# Designing a minibinder for a UPF0033 domain-containing protein

The target is a UPF0033 domain-containing protein from Gluconobacter.

Target sequence: MTKNDINVLDVRHLICPMTTVHVRLRLDNMTSGEVINILVKGEEPRRNVASSIRSLGHEILETSGTSEAAEDYCFRVVKA

Starting binder sequence: SRKKRRRIRELIRFALNFAQQIEDKLDNGEASDDELELMADQLEDLADILKEQADDDEEEEVRRVVRRANRVIARVRAQ

Every structure and every change in binding described here is a computer prediction, not a measurement.

## Step 1: Methionine in place of Phe14

Methionine in place of Phe14, on the binder's first helix, is likely to be highly beneficial for binding the target. The starting design cannot be placed reliably on the target, whereas the variant rests Met14 against target Pro17. A slender, flexible side chain may fit where a rigid ring does not. This variant becomes the parent, the best design so far, on which the next mutation is made.

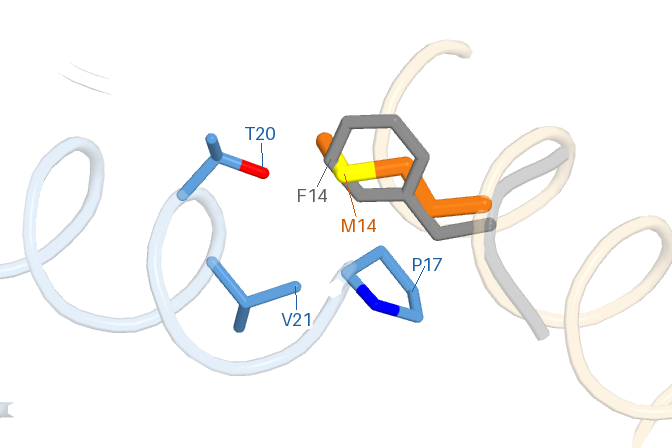
Methionine (orange) in place of binder Phe14 (gray), with target Pro17, Thr20 and Val21 in blue. These views use one predicted model apiece and draw its polar contacts as dashes; the discussion ignores those that don't recur across predictions.

## Step 2: Asparagine in place of Gln53

In the prediction, the variant with asparagine in place of Gln53 seems to bind much less strongly than the parent. Gln53, on the binder's second helix, only grazes target Leu25, and asparagine, one carbon shorter, keeps no lasting contact. Binder Asp45 gains a hydrogen bond to target His22. These small shifts do not explain so large a loss. Gln53 stays.

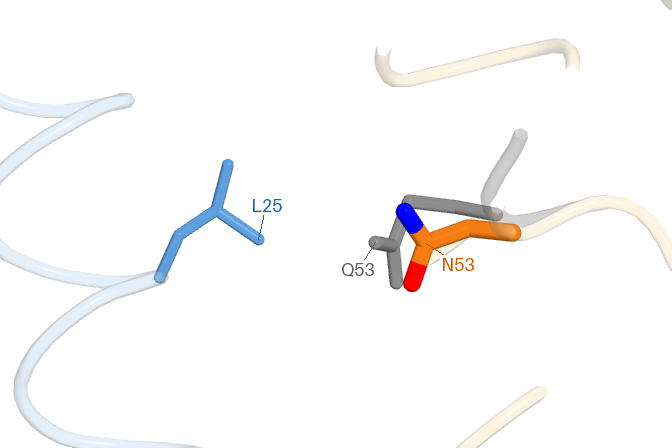
Asparagine in place of binder Gln53, with target Leu25.

## Step 3: Valine in place of Met14

The thing to know about valine in place of binder Met14 is that it is predicted to weaken the interaction. Methionine lies against target Pro17, while valine meets both Pro17 and Val21, so touching more residues is no guarantee of improvement. One possible cost is that valine branches next to the backbone, which suits a helix less well. The parent keeps Met14.

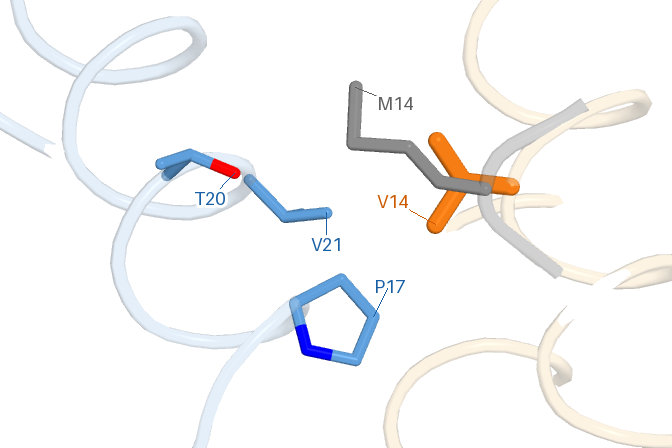
Valine in place of binder Met14, with target Pro17, Thr20 and Val21.

## Step 4: Tyrosine in place of Arg6

Putting tyrosine in place of Arg6, on the binder's first helix, is expected to make binding weaker. Both side chains only brush target Arg24. Removing a positive charge near another looks attractive on paper, and the contacts do not show why it costs something here. Arg6 is retained.

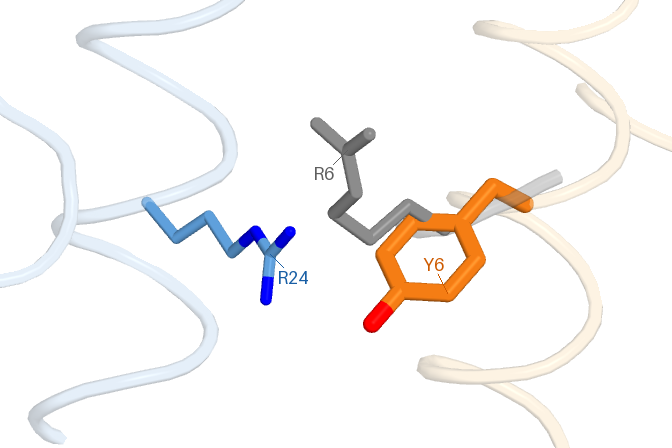
Tyrosine in place of binder Arg6, with target Arg24.

## Step 5: Alanine in place of Glu61

Alanine in place of Glu61 is predicted to be detrimental to binding, relative to the parent. The position lies on the binder's third helix, and neither residue holds a contact with the target. Any effect is presumably indirect, perhaps through the binder's charge or fold. The mutation is dropped.

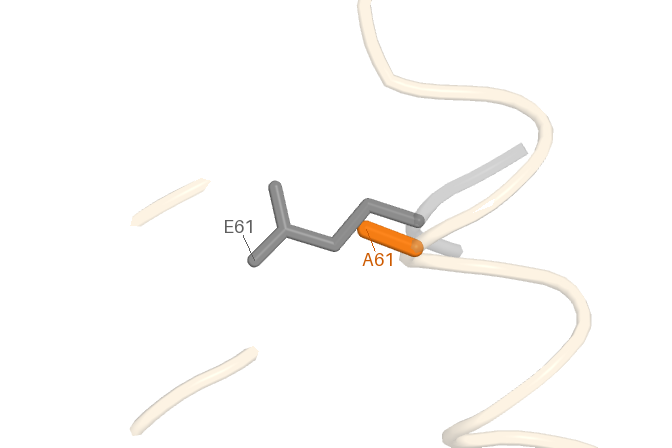
Alanine in place of binder Glu61, with no target residue near enough to draw.

## Step 6: Serine in place of Gln42

As modelled, the variant with serine in place of Gln42 seems to bind much more strongly than the parent. From the binder's second helix, glutamine lies against target Leu14, Ile15 and Met18 and hydrogen bonds to the backbone of Ile15. Serine keeps only the packing with Ile15 and Met18, and binder Phe18 also loses touch with target Met18.

Lost contacts do not explain a gain, but a smaller residue may let the helix settle more comfortably against the target loop that carries Ile15. Ser42 is carried forward.

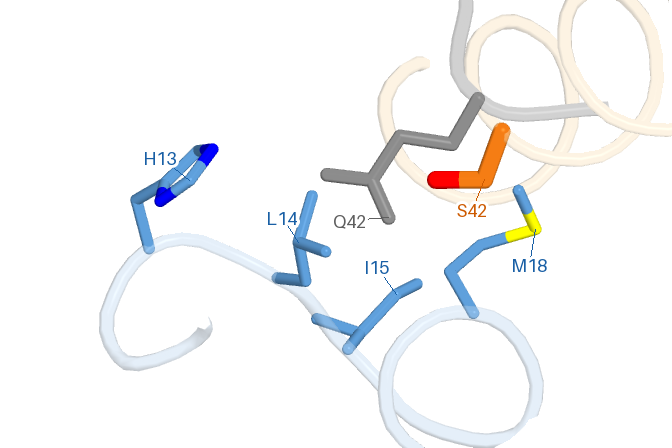
Serine in place of binder Gln42, with target His13, Leu14, Ile15 and Met18.

## Step 7: Phenylalanine in place of Leu46

The point about phenylalanine in place of Leu46 is that it leaves the predicted interaction about as strong as before. Leucine, on the binder's second helix, covers target Met18 and Val21. The larger ring keeps both nonpolar partners and reaches target Pro17, while binder Met14 loses a contact that it makes with target Val21 in the current parent. Gain and loss may cancel. Leu46 stays.

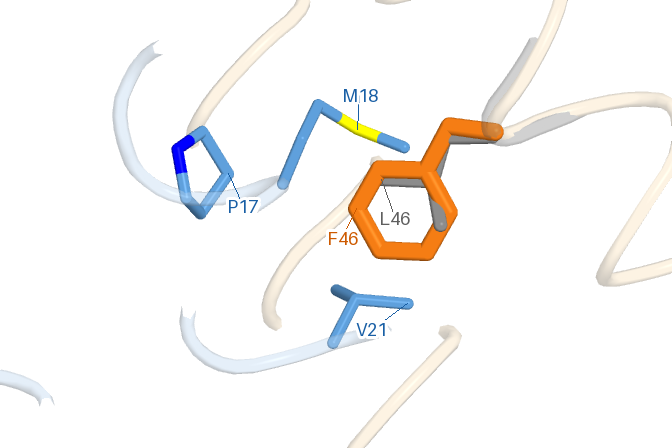
Phenylalanine in place of binder Leu46, with target Pro17, Met18 and Val21.

## Step 8: Lysine in place of Leu46

Giving the binder lysine in place of Leu46 is expected to make binding much weaker. Leucine sits against target Met18 and Val21, but with lysine no dependable bound arrangement emerges. Burying a charge on this nonpolar patch would probably strip away its water without supplying a partner. The parent is unchanged.

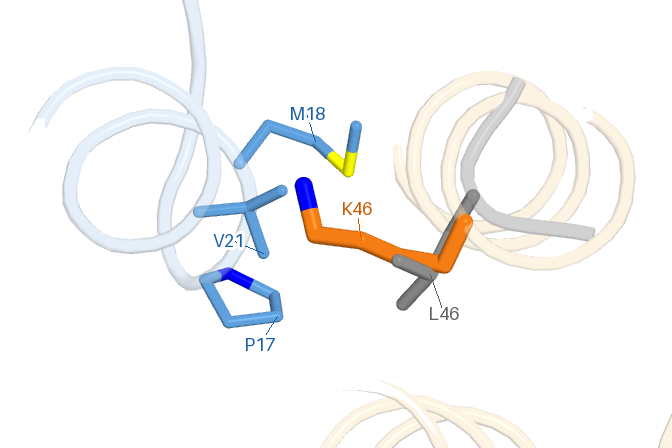
Lysine in place of binder Leu46, overlaid on the parent's pose, with target Pro17, Met18 and Val21.

## Step 9: Valine in place of Gln53

Valine in place of binder Gln53 is likely, by the prediction, to be detrimental to binding. In the current parent, glutamine rests against target Leu25, and valine loses that contact despite being nonpolar. Since asparagine also loses it, reach may matter more than polarity here. Gln53 is kept.

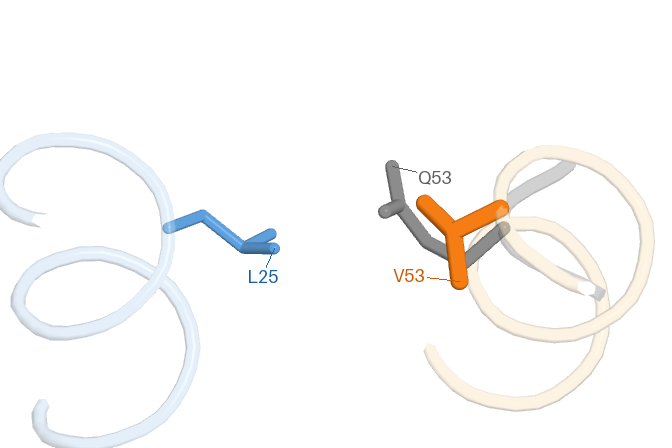
Valine in place of binder Gln53, with target Leu25.

## Step 10: Valine in place of Ile49

The variant with valine in place of Ile49 is computed to bind much less strongly than the parent. Isoleucine, on the binder's second helix, presses against target Leu25; with valine, the binder's placement becomes uncertain. The two differ by a single carbon, which suggests that this nonpolar contact needs isoleucine's full length. Ile49 remains.

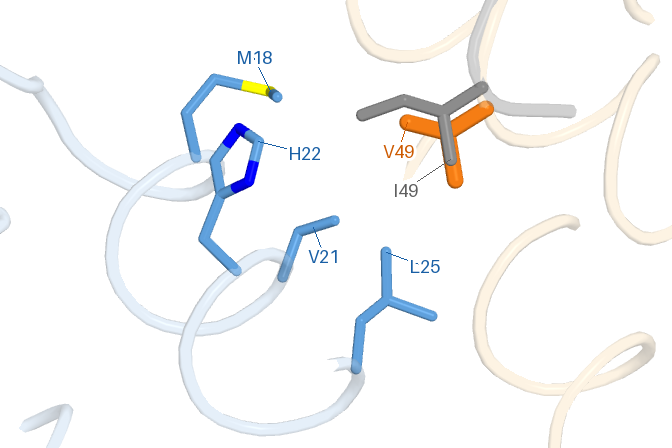
Valine in place of binder Ile49, with target Met18, Val21, His22 and Leu25.

## Step 11: Asparagine in place of Ser42

The thing to know about asparagine in place of binder Ser42 is that it greatly weakens the predicted interaction. Both residues meet target Ile15 and Met18, so the contacts alone give no reason. Taken with the result for glutamine, this suggests that an amide is too bulky or too polar for the spot. The parent keeps serine.

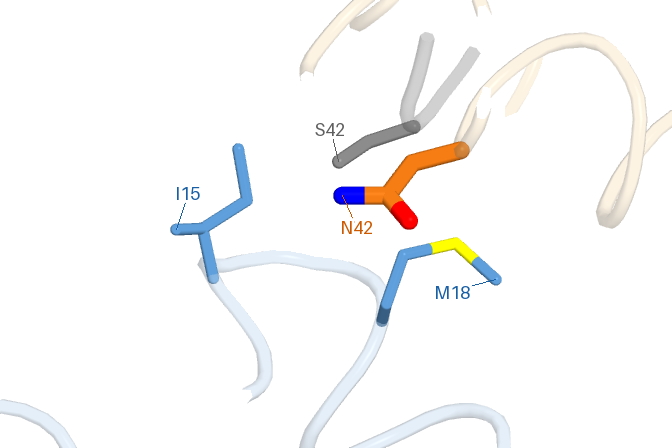
Asparagine in place of binder Ser42, with target Ile15 and Met18.

## Step 12: Serine in place of Leu46

Putting serine in place of binder Leu46 is expected to make binding much weaker. Leucine's packing with target Met18 and Val21 gives way to a complex that cannot be modelled with confidence. A small polar side chain probably leaves this patch uncovered, so charge is not the only hazard here. The mutation is discarded.

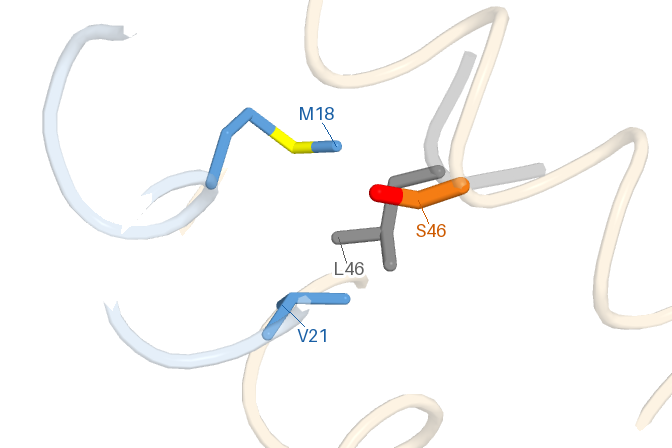
Serine in place of binder Leu46, overlaid on the parent's pose, with target Met18 and Val21.

## Step 13: Glycine in place of Ser42

Relative to the parent, glycine in place of binder Ser42 is predicted to be detrimental to binding. Serine lies against target Ile15 and Met18, while glycine only skims Met18. Binder Phe18 and Asp45 gain contact with target Met18, and Asp45 hydrogen bonds to target His22, without making up the difference. Smaller is apparently useful only to a point: glycine offers little packing surface and may loosen the helix. Ser42 stays.

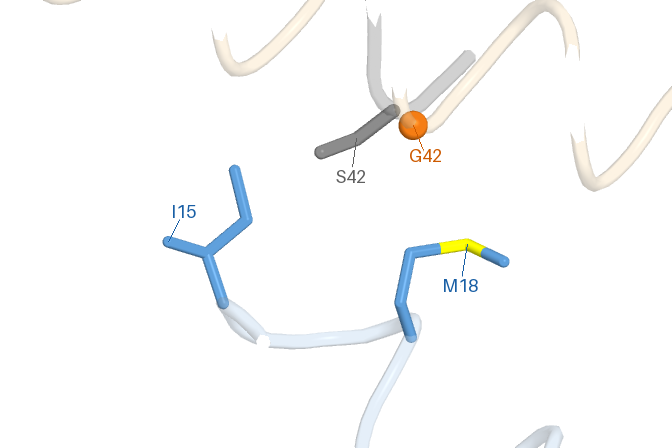
Glycine in place of binder Ser42, with target Ile15 and Met18.

## Step 14: Methionine in place of Leu46

In the prediction, the variant with methionine in place of binder Leu46 seems to bind much less strongly than the parent. Where leucine covers target Met18 and Val21, methionine yields no reliable placement. Nonpolar character alone is thus not enough. Leucine and phenylalanine may offer a broader, firmer surface than methionine's flexible chain. Leu46 is retained.

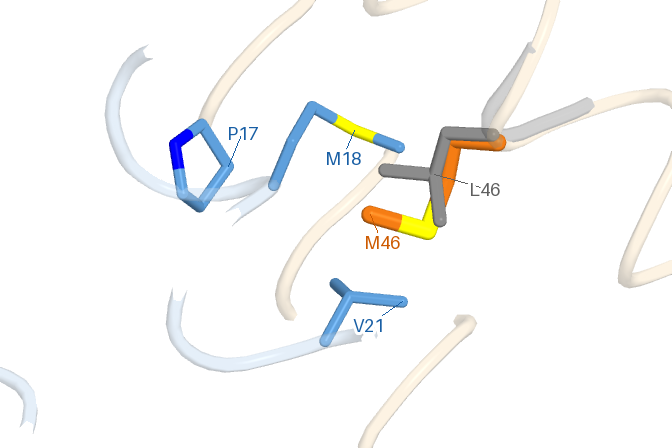
Methionine in place of binder Leu46, overlaid on the parent's pose, with target Pro17, Met18 and Val21.

## Step 15: Aspartate in place of Glu10

The point about aspartate in place of Glu10 is that it strengthens the predicted interaction. Glutamate, on the binder's first helix, makes only glancing contact with target Arg24, whereas aspartate lies against it and forms a salt bridge. The charge is the same, so the shorter side chain probably positions it better. Binder Arg6 now sits close to target Arg24 too, a potential repulsion that does not erase the gain. Asp10 is carried forward.

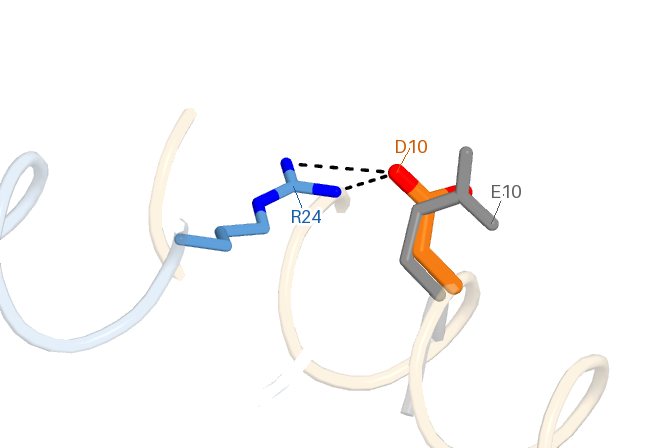
Aspartate in place of binder Glu10, with target Arg24.

## Step 16: Lysine in place of Leu11

Giving the binder lysine in place of Leu11 is expected to make binding much weaker. Leucine reaches from the first helix to target Val21, and the lysine variant finds no convincing position on the target. As at binder position 46, the likely problem is a charge facing a nonpolar surface. Leu11 stays.

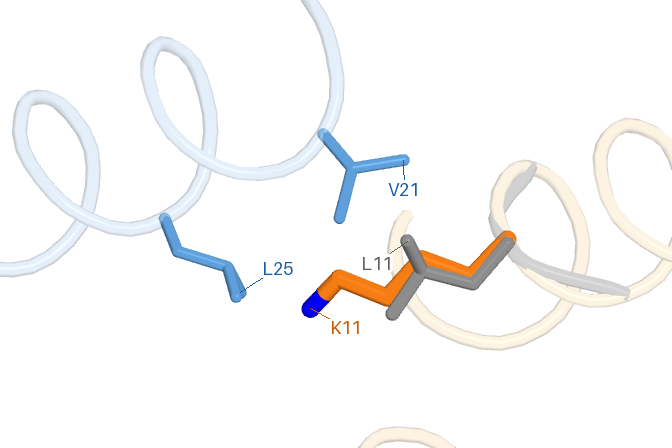
Lysine in place of binder Leu11, overlaid on the parent's pose, with target Val21 and Leu25.

## Step 17: Arginine in place of Glu37

Arginine in place of Glu37 is predicted to be roughly neutral for binding, relative to the parent. Although the position is on the binder's second helix, neither side chain keeps in contact with the target. It probably faces solvent, where either charge can be accommodated. The parent keeps Glu37.

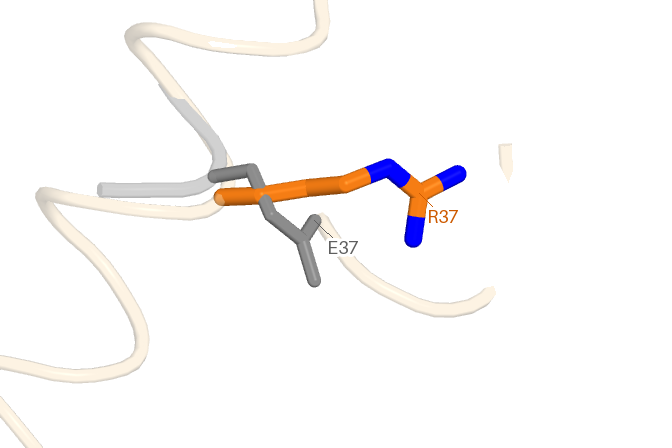
Arginine in place of binder Glu37, with no target residue near enough to draw.

## Step 18: Asparagine in place of Ser42, with Asp10 present

As modelled, the variant with asparagine in place of binder Ser42 seems to bind less strongly than the parent, which now carries Asp10. Again both residues meet target Ile15 and Met18, leaving a poorer fit as a plausible but unproven cause. The loss is smaller than in step 11, so a mutation's cost can depend on the rest of the binder. Ser42 remains.

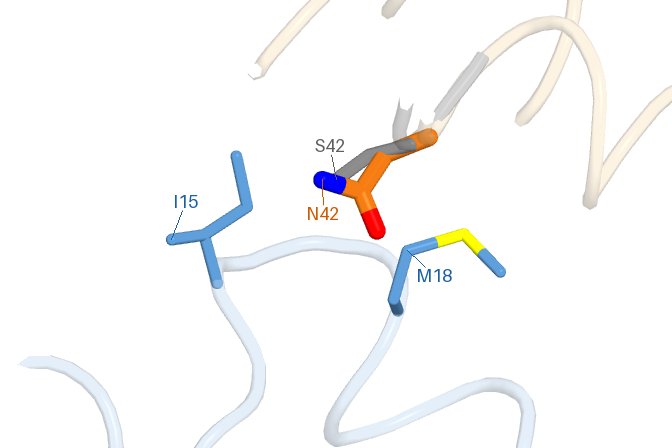
Asparagine in place of binder Ser42, shown with target Ile15 and Met18.

## The final design and what the target wants

The best design carries methionine in place of Phe14, serine in place of Gln42 and aspartate in place of Glu10. It is predicted to bind far better than the starting design, and its interface is modelled with confidence.

Final binder sequence: SRKKRRRIRDLIRMALNFAQQIEDKLDNGEASDDELELMADSLEDLADILKEQADDDEEEEVRRVVRRANRVIARVRAQ

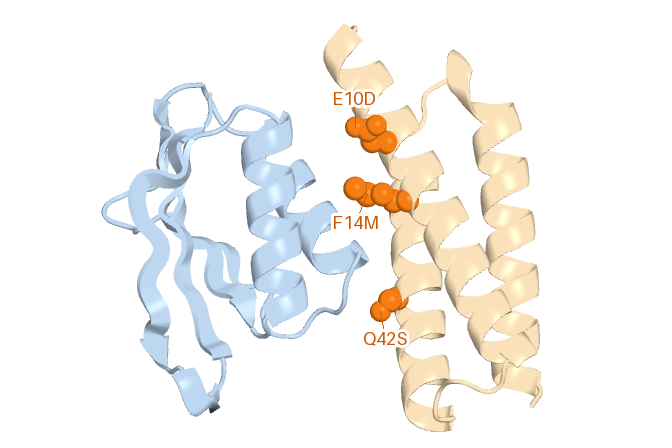
The whole final complex, with the target pale blue, the binder pale orange and the side chains that differ from the start as orange spheres.

The predictions favor a binder whose first two helices cover the target's nonpolar Ile15, Pro17, Met18, Val21 and Leu25. Binder Leu46 lies on target Met18 and Val21, and among the replacements tried only phenylalanine matches it. Binder Leu11 meets target Val21 and appears to need nonpolar character, while binder Ile49 appears to need its length to engage target Leu25. Binder Phe18 and Leu38 cover target Pro17 and Ile15 respectively, though neither is tested by mutation.

Beside target Ile15 and Met18, the predictions favor a small side chain at binder position 42, with serine ahead of glutamine, asparagine and glycine. They also prefer methionine to phenylalanine or valine at binder position 14, and glutamine to asparagine or valine at 53, although neither position is among the final design's steady contacts.

At the charged edge, they favor complementary pairs: binder Asp10 bridges to target Arg24, and binder Arg7, also untested, to target Asp28. Binder Arg6 lies near a like charge in target Arg24, yet tyrosine there, tried before Asp10 is added, lowers predicted binding.

The changes to avoid most, by these predictions, are lysine at binder position 11 or 46, serine or methionine at 46, valine at 49, asparagine at 53, an amide at 42 and a return to phenylalanine at 14. Even positions away from the interface deserve a check, since the predictions tolerate arginine in place of binder Glu37 but favor keeping binder Glu61 over alanine.